# Mutating an antibody Fv against a Burkholderiales DUF2917 domain-containing protein

Target sequence: MLQLPTPLVLQLSDGQLLRWTQAMAVTLRVIAGRVWVTRPGDPDDHFLDAGDQLKIDARSRALIGAEGEARVAVDAA

Starting Fv: VH: QVKLVQSGAEVKKPGASVKVSCKASGYTFTKSIIAWVRQAPGQGLEWIGEIATKRGAKNYAQKFQGRATMTADTSTSTVYMELSSLRSEDTAVYYCARDSRRELVLDVWGQGTTVTVSS VL: DIQMTQSPSSLSASVGDRVTITCQASQDIDDALNWYQQKPGKAPKLLIYYADKLQSGVPSRFSGSGSGTDYTFTISSLQPEDIATYYCQQDNLGPMTFGGGTKVEIK

Backbone model:
């Protein structure tokens, strides 16, 4: 959504799944906690801990799942 | 051949619960998301929620928060959706659908399970 | 939640006609729009994803276009087997939501 605030911070509860689709490229940056991310074509989940980043390409989507409480920033690529 | 096979039709009274199963075959069950979508008679499609089968992460539509519960059993490659406190407006066909890793879209659907809630 | 407004709710057309169905999202959904076909008594079948990408095995007479809040689904030459209800669906951020459907009939 082009109307989401920038920077966007997502708060995820333990076991929460979030579906994300984005026209513009973004970087997911884990502020706190641990998440896993799946993008189209990934053979397995990408596990991200605090301080880790992962780029999501333009016109793409991702699934993000939390292990424990997590906060994830969505930055412009 | 990728298939999703759902449990049979259910008739329930208001206030009861129903548990619908969705058994997957023909692919790696733990590499998918299973979504649940319902369709009331003569009506459109309504998303209930989805579950990542490997770790059990879930996402529910706000309308179903607190009433719907999804679980996955990796040993039987089966997802369950339980809907509690049933009302007549819950009468619908309930579909499960797979979201594969390749495109993350609902590309395979179960045959549907008719749930009728009548007094 | 993102609301999807689909138009028209029904239409009748002749074999060979060009058919156009529109969906409007209540907010920008960043091309996160899919189109499904549902024949009576059957589960929905995915036709188009990411607004304009054709699912494998789907005839090329089906296409999608649009961006932002406004999306269009087109059948370039309607065939008898295309009698169905068509749904748009967004999967941008938050819960998936469907349009109300468009019933397509042959006159």
């Amino acid at each position: 959504m082009l109307q989401l605030p920038t920077p966007l911070v997502l708060q995820l509860s333990d076991g929460q799944l979030l579906r994300w689709t984005q026209a513009m490229a973004v970087t997911l940056r884990v502020i706190a906690g641990r998440v896993w991310v799946t993008r189209p074509g990934d053979p397995d989940d990408h596990f991200l801990d605090a301080g880790d980043q992962l780029k999501i390409d333009a016109r793409s989507r991702a699934l993000i799942g939390a292990e424990g409480e997590a906060r994830v920033a969505v930055d412009a690529a | 051949q990728v298939k999703l096979v759902q449990s049979g039709a259910e008739v329930k009274k208001p206030g009861a619960s129903v548990k619908v199963s969705c058994k997957a075959s023909g692919y790696t069950f733990t590499k998918s998301i299973i979504a649940w979508v319902r369709q009331a008679p003569g009506q459109g499609l309504e998303w209930i929620g989805e579950i990542a089968t490997k770790r059990g992460a879930k996402n529910y539509a706000q309308k179903f928060q607190g009433r719907a519960t999804m679980t996955a059993d990796t040993s039987t490659s089966t997802v369950y959706m339980e809907l509690s406190s049933l009302r007549s407006e819950d009468t619908a066909v309930y579909y499960c659908a797979r979201d594969s890793r390749r495109e993350l879209v609902l590309d395979v659907w179960g045959q549907g399970t008719t749930v009728t809630v009548s007094s | 939640d993102i609301q999807m407004t689909q138009s028209p709710s029904s239409l009748s057309a002749s074999v060979g006609d060009r058919v156009t169905i529109t969906c409007q999202a209540s907010q920008d959904i960043d091309d996160a729009l899919n189109w499904y076909q549902q024949k009576p008594g059957k589960a929905p079948k995915l036709l188009i994803y990411y607004a304009d990408k054709l699912q494998s095995g789907v005839p090329s007479r089906f296409s999608g276009s649009g961006s932002g809040t406004d999306y269009t689904f087109t059948i370039s030459s309607l065939q008898p087997e295309d009698i169905a209800t068509y749904y748009c669906q967004q999967d941008n951020l938050g819960p998936m939501t469907f349009g109300g459907g468009t019933k397509v009939e042959i006159k």

The site on this DUF2917 protein combined strand residues (L17, R19, W36, T38, F47, R61, L63) with loop residues such as T21, P40, D45 and R59. All structures and binding changes here were computed, not measured.

Numbering is sequential along each chain, not by an antibody scheme. Binder residues are marked heavy-chain or light-chain, and unmarked ones are the target's. The parent is the best design so far.

## 1. Heavy-chain 104, light-chain 50

This step changed L to P at heavy-chain position 104 and Y to W at light-chain position 50. The leucine had lain against T38–P40 and R61–L63, with backbone hydrogen bonds to R19 and R61; the tyrosine had contacted R59–R61. Once both were introduced, predicted binding was neither tighter nor weaker, so the parent stayed.

Proline made no lasting contact, while tryptophan met T21, R59 and R61. New packing by heavy-chain R101 and V105 may have offset the loss.

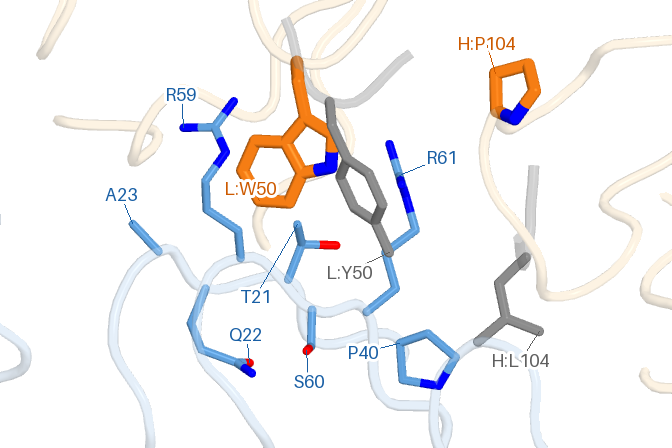
Light-chain Y to W at 50 and heavy-chain L to P at 104 (old gray, new orange), with target T21, P40, R59 and R61 in blue. The close-ups each come from a single predicted structure, whose polar contacts are dashed; some don't hold up in repeat predictions, and the text doesn't count them.

## 2. Light-chain 52 and 92

The light-chain mutations were D to N at position 52, which had formed a salt bridge with R59, and N to V at position 92, which had hydrogen-bonded to the T21 backbone. Per the model, they probably did not alter affinity, and neither was kept.

The salt bridge vanished and valine rested against T21. New contacts between light-chain D28 and M1 may have compensated.

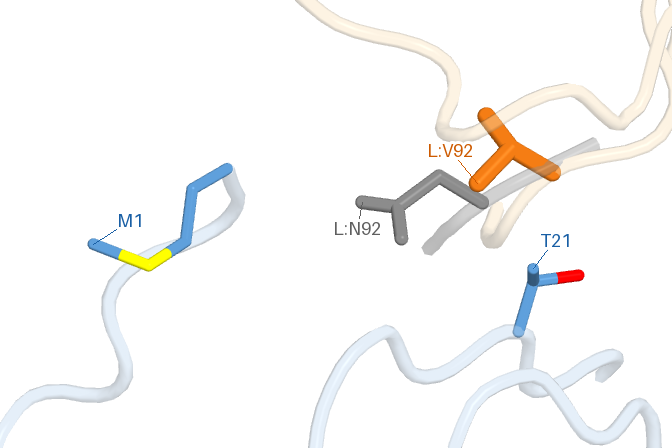
Light-chain N to V at 92, with target M1 and T21.

## 3. Heavy-chain 52 and 55

In the heavy chain, A to F at position 52 came with R to Y at position 55. Both old residues had touched W36, and the arginine had also met F47 and formed salt bridges with D45 and E67. The pair left the Fv a stronger predicted binder, making it the new parent.

Phenylalanine reached L17, W36, T38 and L63. Tyrosine retained W36 and F47 and hydrogen-bonded to D45, which gained a salt bridge from heavy-chain K54. The rings probably covered this hydrophobic strand surface better, though neither was tested alone.

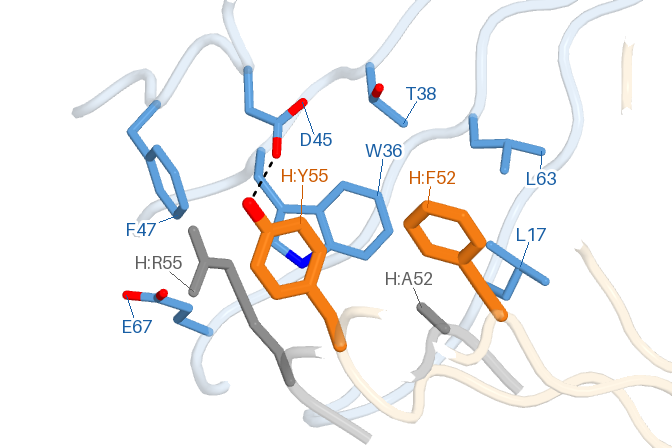
Heavy-chain A to F at 52 and R to Y at 55, with target L17, W36, D45, F47 and L63.

## 4. Heavy-chain 101 and 104

Next came heavy-chain R to Y at position 101 and L to E at position 104. The arginine had contacted T38 and L63, the leucine T21 and R61. With these in place, modelled binding roughly matched the parent's, and both were dropped.

Tyrosine hydrogen-bonded to the T38 and R39 backbones. Glutamate lay against R61 without a salt bridge, so its charge apparently added little.

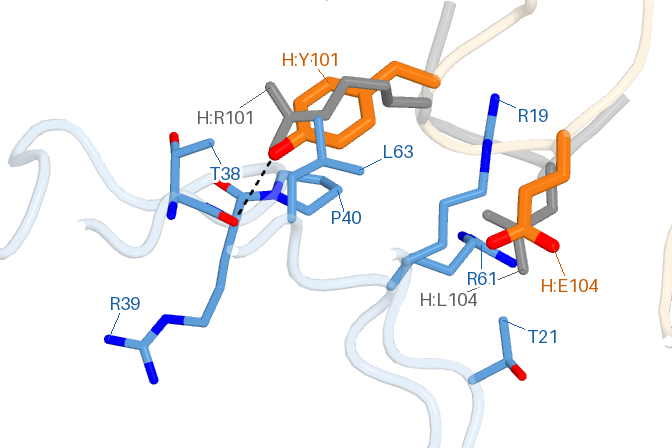
Heavy-chain R to Y at 101 and L to E at 104, with target T38, R39, R61 and L63.

## 5. Light-chain 50 and 92

Light-chain Y to E at position 50 replaced a contact with R59, and N to S at position 92 replaced a residue whose backbone bonded to T21. The variant was predicted to bind about equally and was set aside.

Glutamate found no stable partner, and serine only grazed L2, T21 and Q22, suggesting that neither old side chain was essential.

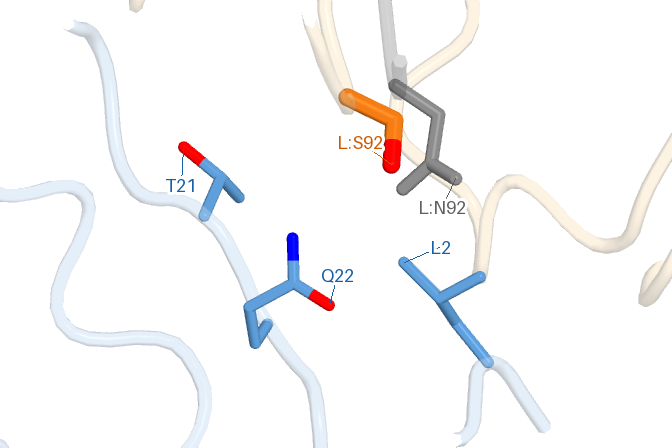
Light-chain N to S at 92, with target L2, T21 and Q22.

## 6. Heavy-chain 33, light-chain 91

This step paired I to L at heavy-chain position 33 with D to T at light-chain position 91. The isoleucine had touched L17 and L63; the aspartate had only brushed R19 and T21. Once both were introduced, the Fv became a tighter predicted binder and the new parent.

Leucine sat against R19 and L63, heavy-chain L104 also reached R19, and threonine hardly touched T21. Better packing around R19, or removal of a poorly paired charge, could explain the gain.

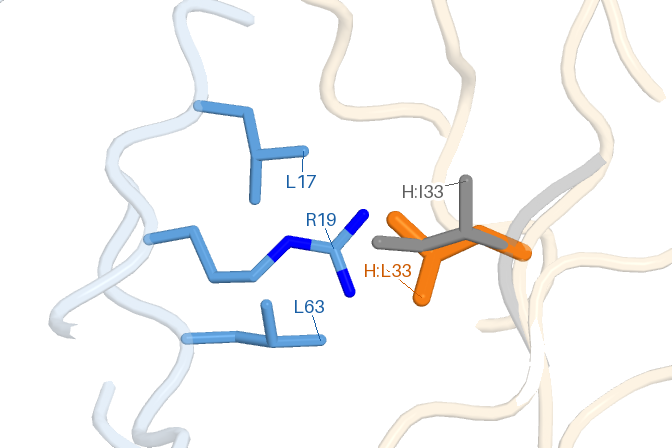
Heavy-chain I to L at 33, with target L17, R19 and L63.

## 7. Light-chain 92

The sole mutation was N to L at light-chain position 92, whose backbone had hydrogen-bonded to T21. Per the model, affinity probably did not change, so the parent stood.

Leucine preserved that bond and added packing against T21. Like valine and serine earlier, it suggested a tolerant position.

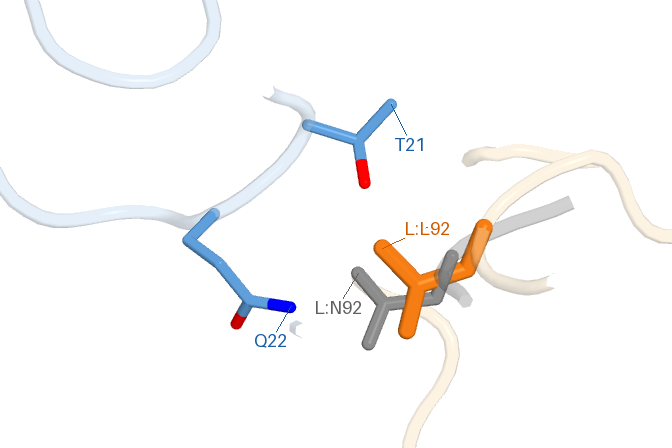
Light-chain N to L at 92, with target T21 and Q22.

## 8. Heavy-chain 102

R to W at heavy-chain position 102 replaced a residue that touched P40 and bonded through its backbone to R61. This left an equally good predicted binder and was not carried forward.

Tryptophan spread over T38–P40 and L63, and its backbone bonded to R19. The contacts did not explain why broader coverage brought no benefit.

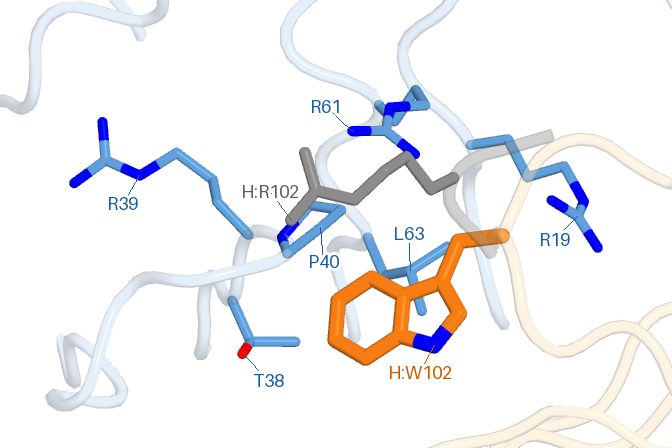
Heavy-chain R to W at 102, the old binder overlaid on the new pose, with target R19, T38, P40 and R61.

## 9. Heavy-chain 59, light-chain 30

N to I at heavy-chain position 59 accompanied D to Y at light-chain position 30. The asparagine had rested on L17, and the aspartate had formed a salt bridge with R59. The variant was predicted to bind worse and was discarded.

Isoleucine still met L17, while tyrosine contacted M1–Q3. Those terminal contacts were plausibly a poor exchange for the salt bridge, although the isoleucine could also have contributed.

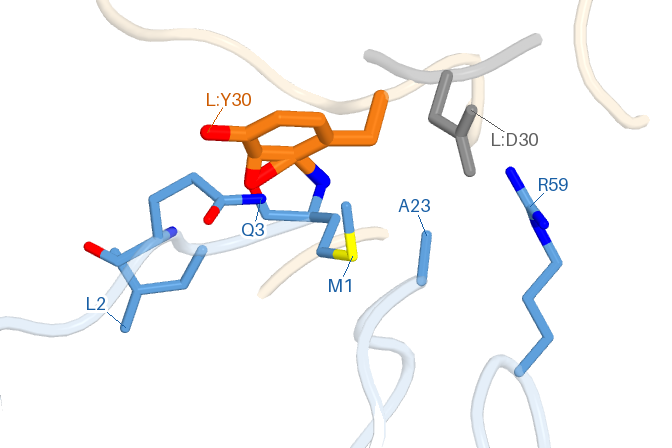
Light-chain D to Y at 30, with target M1, L2, Q3 and R59.

## 10. Heavy-chain 57, light-chain 50

The mutations were A to L at heavy-chain position 57, which had touched L17 and W36, and Y to N at light-chain position 50, which had skimmed R59 and R61. Once they were introduced, computed binding was neither tighter nor weaker, and the parent remained.

Leucine added G15 and G65, while asparagine held no contact. Heavy-chain F52 lost L63 and light-chain D30 switched from R59 to R61, so gains and losses may have cancelled.

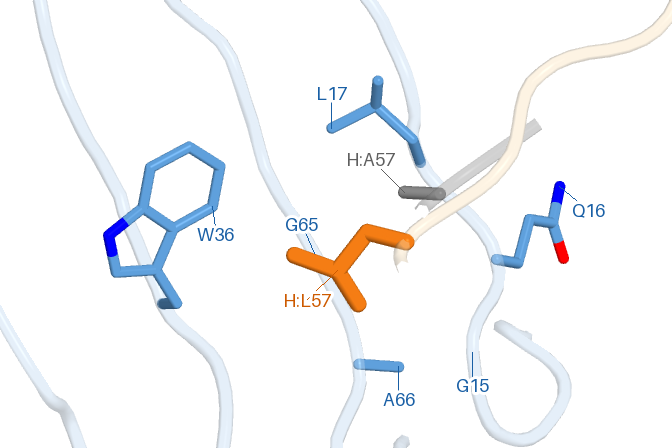
Heavy-chain A to L at 57, with target G15, L17, W36 and G65.

## 11. Light-chain 94

Here the mutation was G to Y at light-chain position 94, where glycine had made no consistent contact. Per the model, it probably boosted affinity, and the variant became the parent.

Tyrosine lay along L17, L18 and R19, and heavy-chain N59 traded packing on L17 for a hydrogen bond to its backbone. The ring likely filled unused space beside the strand.

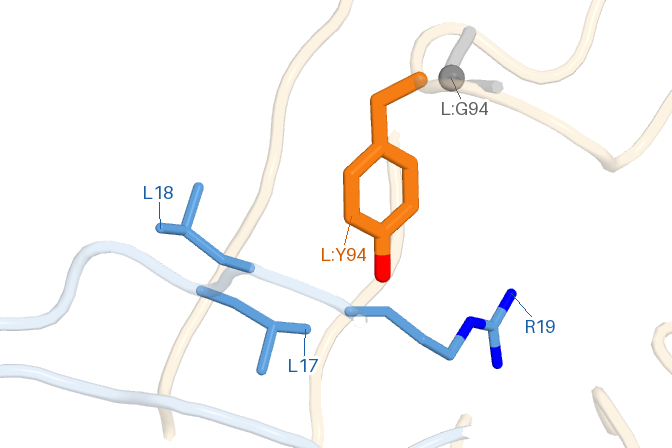
Light-chain G to Y at 94, with target L17, L18 and R19.

## 12. Light-chain 50 and 93

Light-chain Y to V at position 50 came with L to V at position 93. The tyrosine had only grazed R59 and R61, the leucine Q22. The pair left a weaker predicted binder and was rejected.

Neither valine held a contact, but such marginal losses did not readily explain the drop.

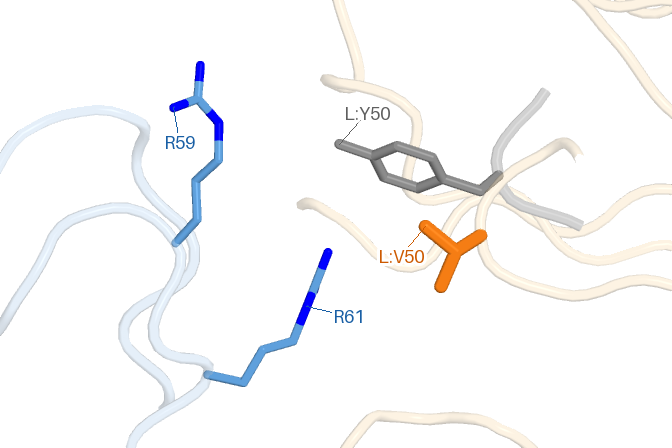
Light-chain Y to V at 50, with target R59 and R61.

## 13. Light-chain 30 and 91

This step combined light-chain D to G at position 30 with T to D at position 91, a reversion. The old aspartate had paired with R59, and the threonine had brushed T21. With both in place, modelled binding was weaker than the parent's, so neither was kept.

Glycine barely reached L2, while the restored aspartate formed a salt bridge with R19. Losing the R59 pairing may have outweighed this, or the reversion may have undone part of step 6.

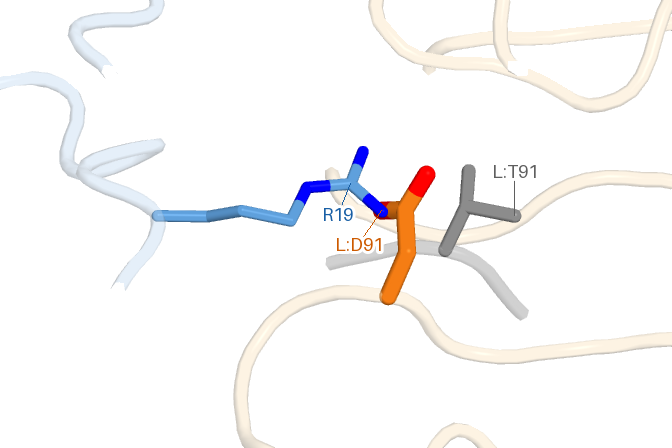
Light-chain T to D at 91, with target R19.

## 14. Heavy-chain 52 and 99

The heavy-chain mutations were F to L at position 52, which had covered L17, W36 and L63, and D to V at position 99, a salt-bridge partner of R19. The variant was expected to bind about equally, and the parent stayed.

Leucine covered the same residues, suggesting that hydrophobic bulk mattered more than aromaticity. Valine scarcely touched R19, whose pairing with heavy-chain E50 may have sufficed.

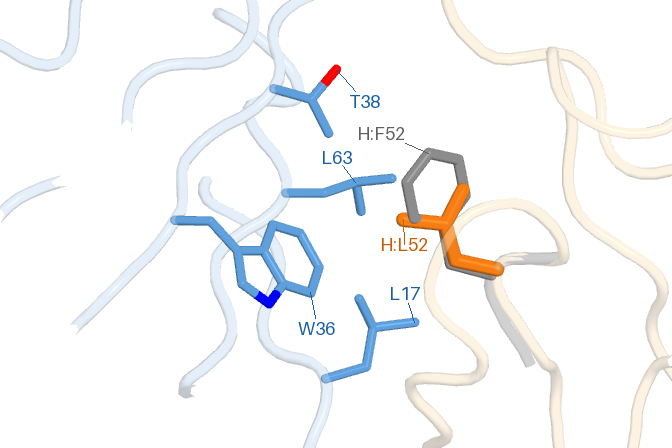
Heavy-chain F to L at 52, with target L17, W36 and L63.

## 15. Heavy-chain 102, light-chain 94

R to N at heavy-chain position 102 was paired with Y to N at light-chain position 94. The arginine's backbone had bonded to R61, and the tyrosine had covered L17–R19. Once both were introduced, the Fv became a weaker predicted binder, and they were dropped.

Heavy-chain N102 touched P40, while light-chain N94 made no lasting contact. Given step 11, losing the ring was the likelier cause.

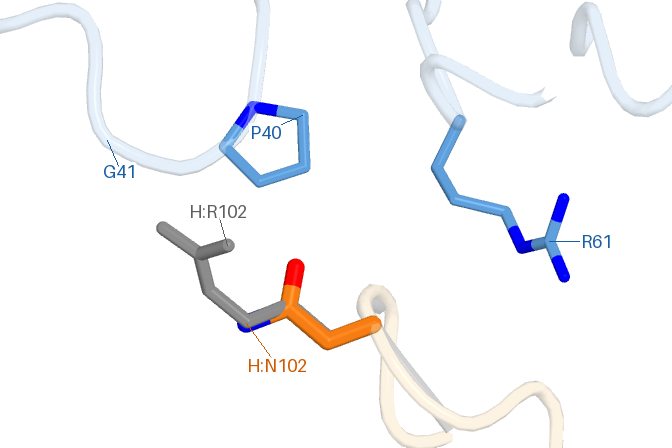
Heavy-chain R to N at 102, with target P40, G41 and R61.

## 16. Heavy-chain 102, light-chain 30

R to I at heavy-chain position 102 came with D to T at light-chain position 30. The old residues had engaged R61 and R59, respectively. Per the model, the pair probably lowered affinity, so the parent stood.

Isoleucine retained the backbone bond to R61 and touched P40, but threonine lost the salt bridge. Every variant replacing light-chain D30 fared worse, implicating its charge, though each carried a second mutation.

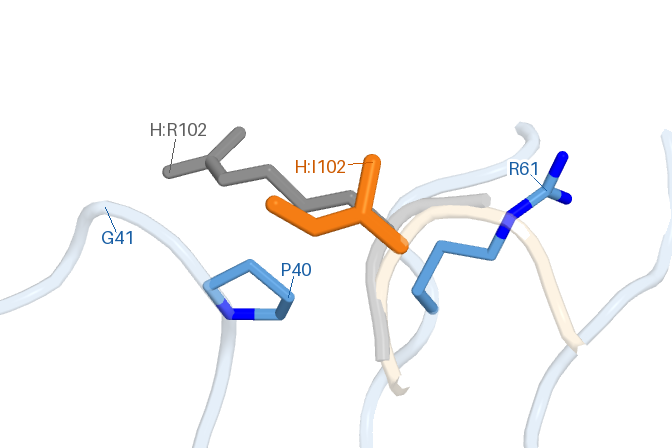
Heavy-chain R to I at 102, with target P40, G41 and R61.

## The resulting design

The best design came from step 11 and was predicted to bind far better than the start, with moderate confidence in its modelled interface. It carried heavy-chain L33, F52 and Y55, plus light-chain T91 and Y94.

Final Fv: VH: QVKLVQSGAEVKKPGASVKVSCKASGYTFTKSLIAWVRQAPGQGLEWIGEIFTKYGAKNYAQKFQGRATMTADTSTSTVYMELSSLRSEDTAVYYCARDSRRELVLDVWGQGTTVTVSS VL: DIQMTQSPSSLSASVGDRVTITCQASQDIDDALNWYQQKPGKAPKLLIYYADKLQSGVPSRFSGSGSGTDYTFTISSLQPEDIATYYCQQTNLYPMTFGGGTKVEIK

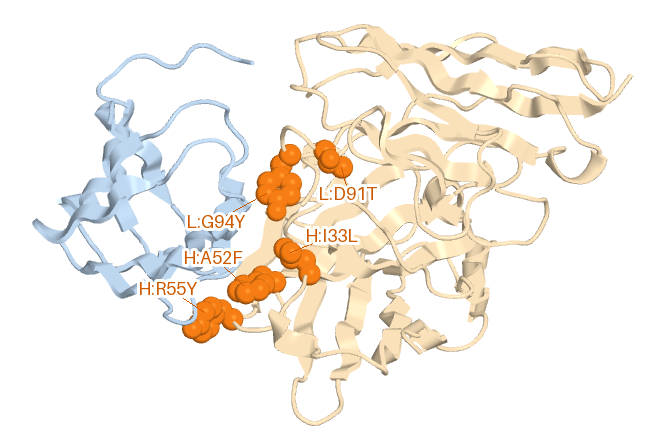
The final complex, with the target pale blue, the binder pale orange and the mutated side chains as orange spheres.

## What this target wants

The predictions favored hydrophobic coverage of the strands: F or perhaps L at heavy-chain 52 over L17, W36 and L63, and tyrosine at heavy-chain 55 beside W36, F47 and D45. Tyrosine at light-chain 94, along L17–R19, was the only gain traced to a single mutation. Heavy-chain L33 and light-chain T91 were favored as a pair.

Around that core, the favored design matched charges: light-chain D30 with R59, heavy-chain K54 with D45, and heavy-chain E50 and D99 with R19, although that last aspartate appeared dispensable.

Extra bulk at heavy-chain 102 or a hydrophobic side chain at light-chain 92 brought no predicted gain. The predictions argued against removing the acid at light-chain 30, losing the ring at light-chain 94, or placing valines at light-chain 50 and 93 together.